The starting design was a 77-residue minibinder whose two helices lay across a carbonic anhydrase from Siboglinidae, an enzyme that interconverts carbon dioxide and bicarbonate.

Target sequence: MAAWDYEANGPATWAKSFPLAAGKKQSPIDIDPASVSKKSTSALVASYNPAASNTLTNTGLSFQVSVDGTLSGGPLGNEYKAASFHFHWSKTSAEGSEHTVAGKAYAAEAHIVHYNAAKYASFQDAVKADDGLAVLATFIQPGATNAGVQKIIDLLPSVPTKGDTATIPGGFDVACLLPGDQSKYWYYPGSLTTPPCFESVTWIVYKDPIQLCENQLAALRKITGCNFRPTLGLCGRQVSSSF

Starting binder sequence: QELSLEEQLEFLREHMEELREEMREARRKLARSGGNDKGLQQLLEMYEVQMEMYDIAEEYIEEELAEERRERRRRRQ

Folding the sequences together gives this model.
Amino acid sequence: MAAWDYEANGPATWAKSFPLAAGKKQSPIDIDPASVSKKSTSALVASYNPAASNTLTNTGLSFQVSVDGTLSGGPLGNEYKAASFHFHWSKTSAEGSEHTVAGKAYAAEAHIVHYNAAKYASFQDAVKADDGLAVLATFIQPGATNAGVQKIIDLLPSVPTKGDTATIPGGFDVACLLPGDQSKYWYYPGSLTTPPCFESVTWIVYKDPIQLCENQLAALRKITGCNFRPTLGLCGRQVSSSF
Amino acid sequence: QELSLEEQLEFLREHMEELREEMREARRKLARSGGNDKGLQQLLEMYEVQMEMYDIAEEYIEEELAEERRERRRRRQ
Repeated sequence: MAAWDYEANGPATWAKSFPLAAGKKQSPIDIDPASVSKKSTSALVASYNPAASNTLTNTGLSFQVSVDGTLSGGPLGNEYKAASFHFHWSKTSAEGSEHTVAGKAYAAEAHIVHYNAAKYASFQDAVKADDGLAVLATFIQPGATNAGVQKIIDLLPSVPTKGDTATIPGGFDVACLLPGDQSKYWYYPGSLTTPPCFESVTWIVYKDPIQLCENQLAALRKITGCNFRPTLGLCGRQVSSSF
Repeated sequence: QELSLEEQLEFLREHMEELREEMREARRKLARSGGNDKGLQQLLEMYEVQMEMYDIAEEYIEEELAEERRERRRRRQ
């Protein structure tokens, strides 16, 4: 039986092997700004160590880079520890983000994954709990070249196959994946957007996008053409805003 | 057609066995490199996390299947 993917074994079929994919707290969602509720939070504080973000992995359906750092404040009740980041995209820039805003899809979406190390001994323990993970999501639109992301783009030809790894010379400054105004975000309880789709994620979705140029987006597509999950229903959940 | 819980469990176990084979190959590559390849070390750590997530998903299906079987017994009474 083939592994899950985004083609013949795409998102519509995932619940056949991963029943949680049909749950009531699934991600991504469409964020309707007219329907969110403002809920004031403390400042969201992210701190990352660029030198520790030095290993790029081709995961077959995306890439992954390790991350060392912390995330606290905002809607989070504890300090979370960074684990990794990855992107989602599509065959063209007309779609590719996982979350959408009032039905608008962005060209791609960056996810920085953290786990609740204050409460759980490991990522694996955290993934079982509804407060176990926190993911920062940044929308990506076509535009100016992102000099930080170019370090990854330059290495992609050296990791052509699932399981290939490469060292990022000098590490990677994760801050290039964050918008200039990090005070404006939406947040809601949801899930991993890939199987097993555990419902353990506090999503923090930044309002303002970052940019990649079209050549950078085209380079991502050489890994795979499409790796985004379509949006799912709120099922009674409320989306909150910091602004 | 929707799969039975038994069929879902079989497919998940096939994914798990595929991952075990990838892990074995990565371990062989790491051993051939003298045990110090940082990329292969991190790849194995990623696979271990994925395997544990699949173990949790397996337990979920097994619990649903057990409940389905208890419900069938109750109906026959």

All structures and effects on binding described here were computed rather than measured. Target residues are always called such, and all others belong to the binder.

The first helix ran along the target's N-terminal region, with L12 and H15 against target F18, and farther along, E22 formed a salt bridge with target K162. The second helix set Q42 and M46 on a strand carrying target T55 and T57, while M53, Y54 and I56 gathered around a largely nonpolar patch that included target V127, P196 and F198. Each trial was built on and compared with the best design so far, called the reference.

The first trial, Y54→V, scored below the starting design. The tyrosine had reached from the second helix to both target F18 and P196, whereas valine touched only the phenylalanine. The whole binder also shifted, gaining some contacts and losing others. A large side chain was probably needed to span these two parts of the target.

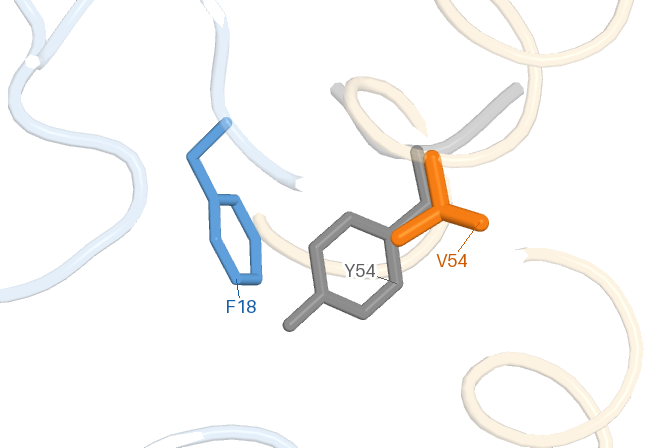
Y54→V beside target F18, with the old binder laid onto the new pose, the old side chain gray, the new one orange and the target blue. The close-ups each come from a single predicted structure, whose polar contacts are dashed; the description keeps to bonds found in a majority of the models.

E7→Q + V49→T had a positive predicted effect and became the reference. Position 7, in the first helix, made no lasting contact in either form. In the second helix, threonine kept valine's contact with target F123 but gave up the one with target Q124. These contacts did not explain the gain, and neither mutation could be credited alone.

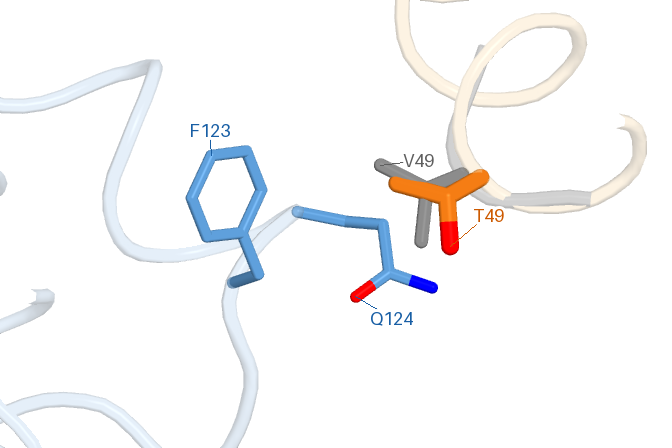
V49→T with target F123 and Q124.

With Q8→V, the design scored below the reference. Glutamine, early in the first helix, had rested against target K16, and valine lay against target S17 and P19 instead. In the starting model the glutamine had also hydrogen-bonded to the target backbone here, so the site may prefer a polar side chain able to make such bonds.

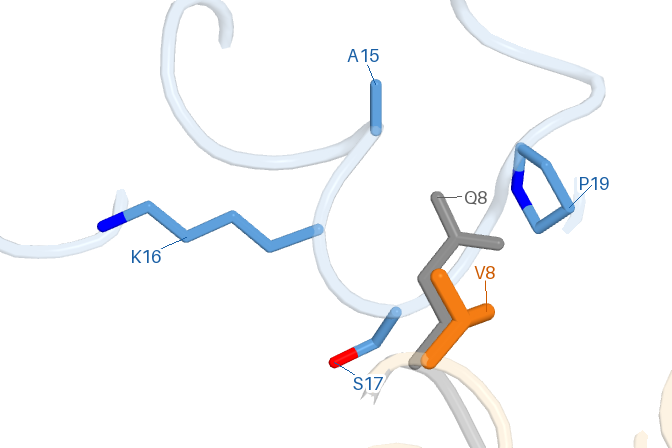
Q8→V among target A15, K16, S17 and P19.

The predicted effect of E22→S + L43→M was strongly negative. Serine, short and uncharged, lost the salt bridge to target K162, while methionine in the second helix sat against target G163 just as leucine had. The missing charge pair was the more visible explanation, although a cost from the more flexible methionine could not be excluded.

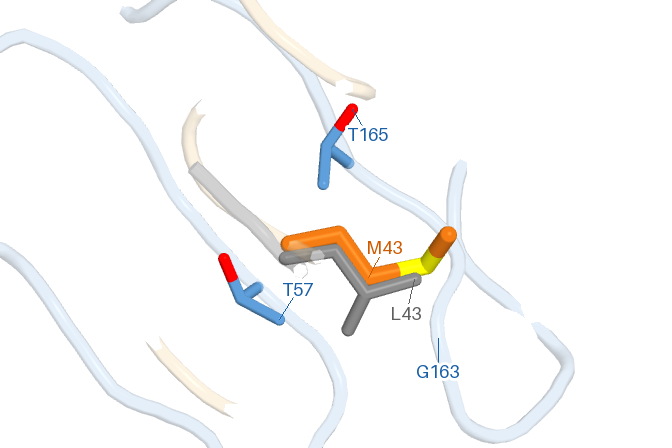
L43→M near target T57, G163 and T165.

K29→R scored above the reference and was carried forward. The lysine, in the first helix, had found no stable partner, but arginine hydrogen-bonded to the backbone of target G163. Its longer reach and broad guanidinium group probably made that loop easier to engage. Elsewhere, H15 gained contact with target W4, and Q42 formed a hydrogen bond with target S66.

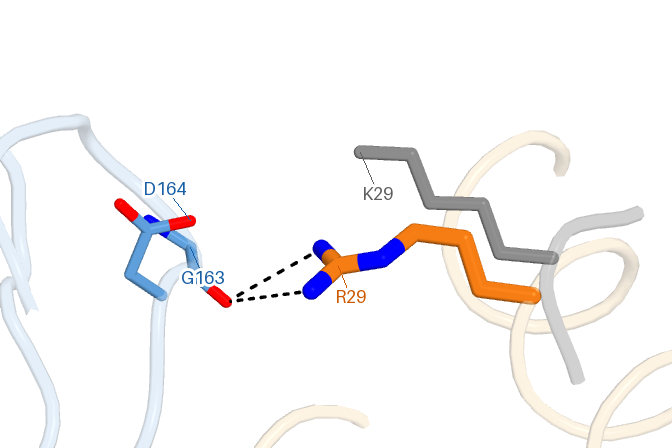
K29→R beside target G163 and D164.

For H15→M, the predicted effect was negative. Histidine had nestled against target A3, W4 and F18 while hydrogen-bonding to target S17. Methionine retained only target A3 and F18, and Q8 lost a hydrogen bond to the backbone of target A15. This suggested that a flexible nonpolar chain was a poor substitute for a compact ring with polar atoms.

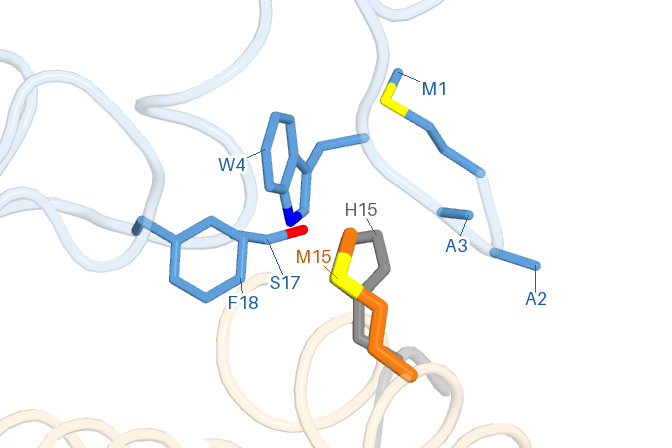
H15→M surrounded by target A3, W4, S17 and F18.

Q8→L + L12→I + I56→R scored far below the reference. The variant could not be placed reliably on the target, so its new contacts were unknown. Leucine lacked the amide through which Q8 had bonded to the backbone of target A15, isoleucine altered the shape facing target F18, and arginine brought a positive charge to where I56 had met target K128 and F198. Any of these might have contributed.

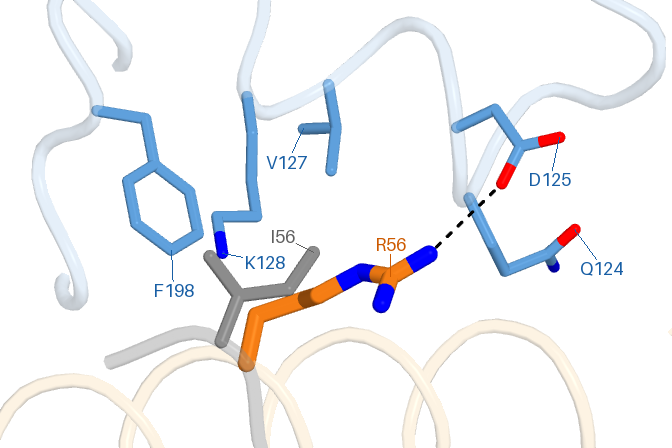
I56→R with target Q124, D125, V127, K128 and F198.

The pair M46→Y + M53→S also had a large negative predicted effect, and its binding arrangement was uncertain. In the reference, M46 had lain against target T59 and Q64, and M53 against target V127, P196 and F198. A small polar serine would probably leave that hydrophobic patch poorly covered, though the bulk of tyrosine at position 46 might have mattered too.

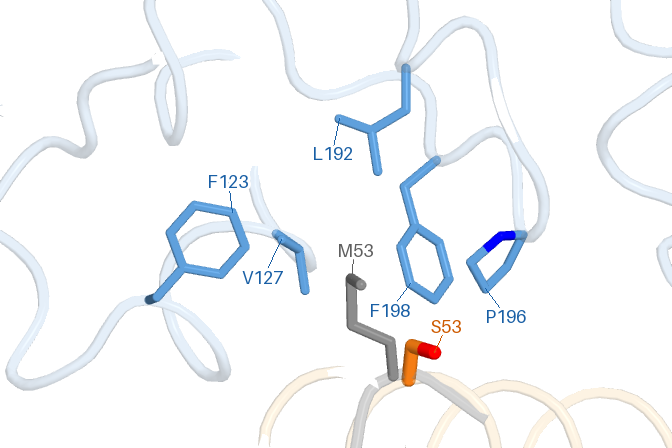
M53→S, with the variant laid onto the earlier design's pose, near target F123, V127, P196 and F198.

Combining H15→N + Q42→K + L43→W gave a design that scored far below the reference. No dependable model of the complex emerged. The mutations removed the histidine ring from beside target W4 and F18, put a charge where glutamine had met target T55 and S66, and enlarged the side chain against target G163. Their separate costs could not be told apart.

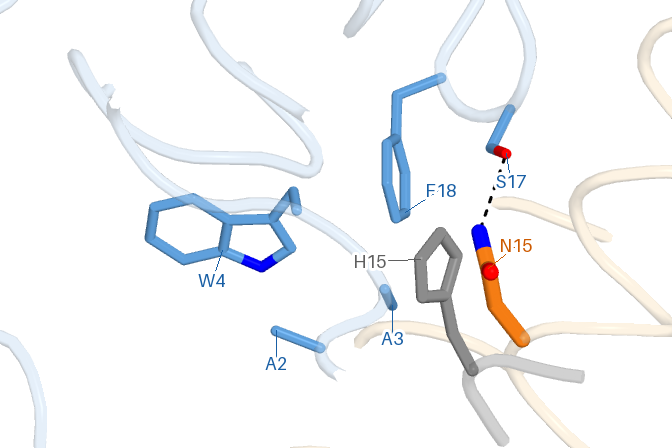
H15→N alongside target A2, A3, W4, S17 and F18.

Q8→N + E22→D + M53→L scored above the reference, and all three mutations were kept. Asparagine hydrogen-bonded to the backbone of target K16 instead of target A15, and it also touched target P19. Aspartate restored the salt bridge to target K162, which glutamate had by then only grazed. Leucine kept methionine's contacts with target V127, P196 and F198 and added target F123 and Q124, although Q42 lost its bond to target S66. Each mutation preserved the chemistry while changing length or shape, which plausibly refined the fit, but none was tested alone.

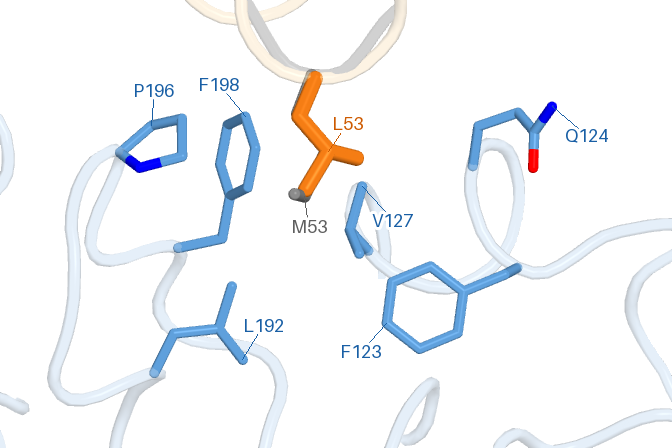
M53→L among target F123, Q124, V127, L192, P196 and F198.

A strongly negative predicted effect followed from E18→N + D37→E + L53→Y, and the binder's position on the target was left in doubt. E18 had only brushed the target's N-terminus, and D37, in the loop between the helices, had no regular partner. Because L53 had been so closely surrounded, crowding by the larger tyrosine was a reasonable suspect, though an unproven one.

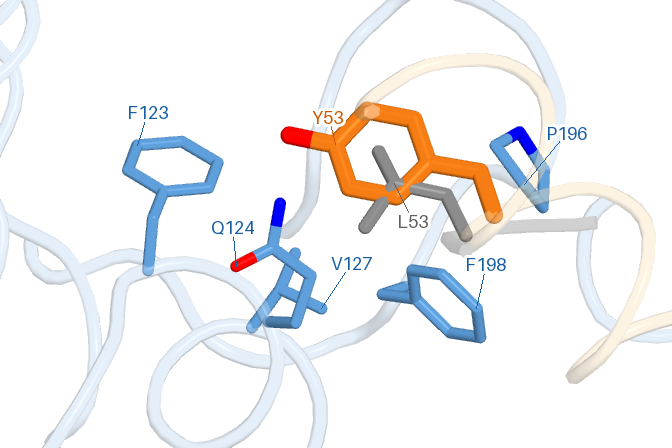
L53→Y facing target F123, Q124, V127, P196 and F198.

L12→M + I56→M scored far below the reference. M12 still met target F18, and M56 kept target Q124, K128 and F198 while adding target V127. N8 exchanged its packing against target P19 for target K16. Such modest changes did not account for so large a drop. One possibility was that flexible methionines cost more to hold in place than the branched residues they replaced.

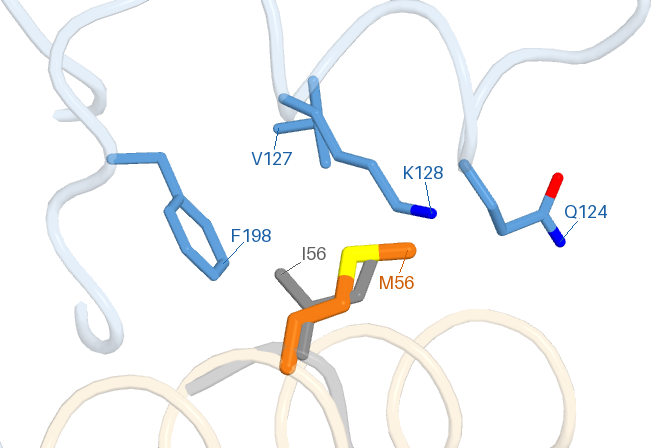
I56→M next to target Q124, V127, K128 and F198.

The predicted effect was negative for H15→W + M46→N. Tryptophan preserved histidine's packing and its hydrogen bond to the backbone of target A2, but not the bond to target S17. Asparagine only skimmed target T57 and Q64, where methionine had rested on target T57 and T59. T49 gained a hydrogen bond to target Q124, but F11 lost contact with target K16 and S17, and Q42 lost its bond to target T55. Either mutation could have been responsible.

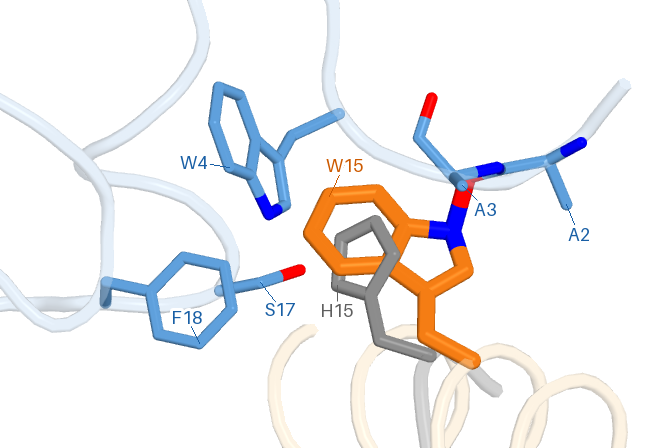
H15→W with target A2, A3, W4, S17 and F18.

R75→G scored about level with the reference and was not adopted. Near the far end of the second helix, neither residue held any contact with the target, which probably explained the neutral result. Elsewhere, T49 bonded to target Q124 and Y60 touched target F198, without a clear predicted benefit.

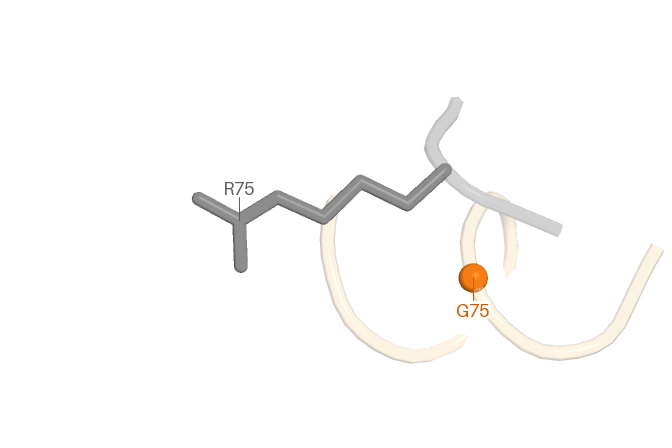
R75→G, with no target residue close enough to be drawn.

With R29→Y + M46→A + I61→N, the predicted effect was large and negative, and the new contacts could not be modelled with confidence. R29 had bonded to the backbone of target G163 and formed a salt bridge with target D164, a pairing that neutral tyrosine could not supply. Alanine offered little surface to target T57 and T59, and asparagine replaced the nonpolar partner of target P19. Several losses may have added up.

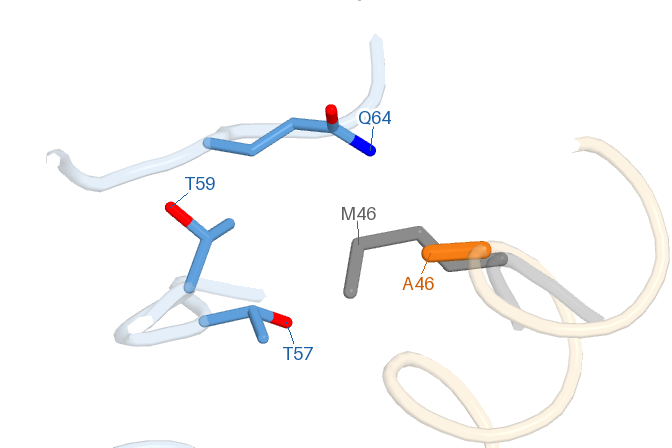
M46→A, with the variant laid onto the earlier design's pose, beside target T57, T59 and Q64.

L53→R scored far below the reference, and this mutation alone was enough to leave the binder without a trustworthy placement. Leucine had fitted among target F123, Q124, V127, P196 and F198. A long, charged side chain was probably hard to bury in these mostly nonpolar surroundings, a reading consistent with the earlier variants that carried serine or tyrosine here.

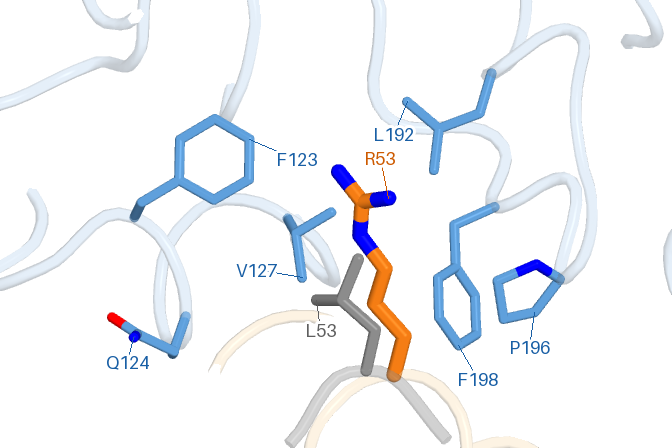
L53→R amid target F123, Q124, V127, L192, P196 and F198.

L43→Y + T49→V + Q50→R had a strongly negative predicted effect, with the bound arrangement again unresolved. Tyrosine added bulk where leucine had met target G163, valine restored the starting residue beside target F123, and arginine replaced a glutamine that had hydrogen-bonded to the backbone of target P195. Since the starting design had accommodated valine, the other two mutations seemed likelier causes, but neither was isolated.

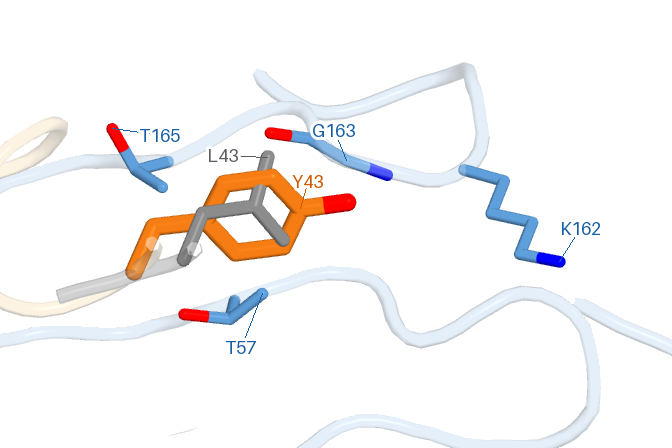
L43→Y near target T57, K162, G163 and T165.

The L12→S variant scored below the reference. Leucine had leaned on the ring of target F18, whereas serine made only glancing contact with target S17. H15 also lost touch with target W4. New contacts from T49 to target Q124 and from A57 to target F198 apparently did not make up for the missing hydrophobic packing.

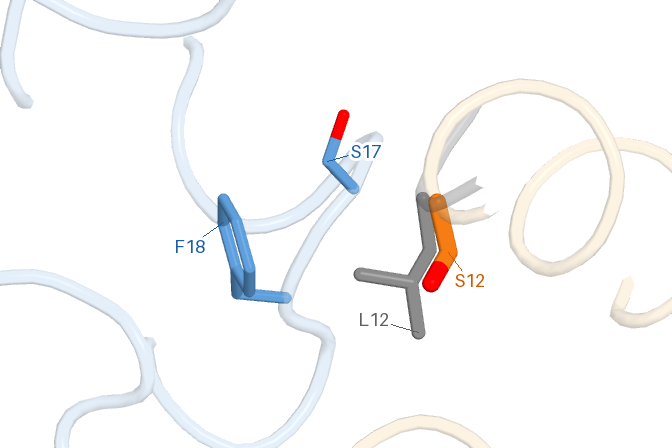
L12→S beside target S17 and F18.

The best design overall was therefore the one from the tenth trial, carrying E7→Q + Q8→N + E22→D + K29→R + V49→T + M53→L. It scored far above the starting design, and its interface was predicted with confidence.

Final binder sequence: QELSLEQNLEFLREHMEELREDMREARRRLARSGGNDKGLQQLLEMYETQMELYDIAEEYIEEELAEERRERRRRRQ

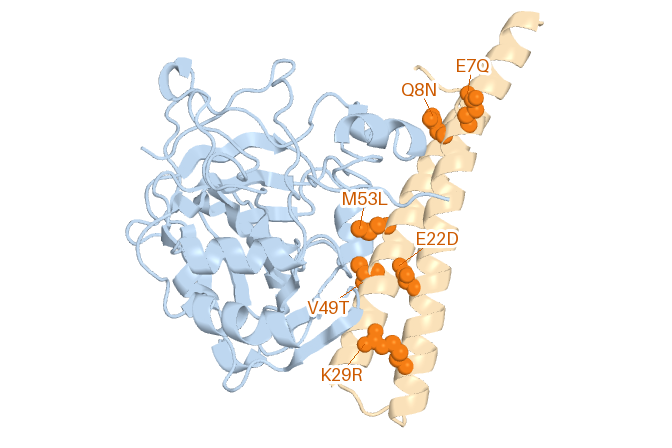
The whole final complex, with the target pale blue, the binder pale orange and the side chains that differ from the start as orange spheres.

Taken together, the predictions favored a binder with closely fitted nonpolar side chains at the center of its interface. Leucine at position 53 covered the patch around target F123, V127, P196 and F198, with isoleucine at 56 alongside. Leucine at 12 and tyrosine at 54 packed against target F18, the tyrosine also reaching target P196 and hydrogen-bonding to target W4. Single mutations supported the choices at 12, 53 and 54, while the case for I56, and for L43 and M46 against target G163, T57 and T59, rested on combined changes.

Around that center, the predictions favored polar side chains with specific partners. The clearest were histidine at 15 for target S17 and the target's N-terminus, and arginine at 29 for target G163 and D164. An amide at 8, facing the backbone near target K16, also appeared useful, as did an acid at 22 for target K162, though the latter was never tested alone. The changes to avoid were a positive charge at 53, small replacements at 12 or 54, and nonpolar ones at 8 or 15. Even keeping a site hydrophobic did not guarantee a good fit, since methionines at 12 and 56 together were strongly disfavored in the predictions.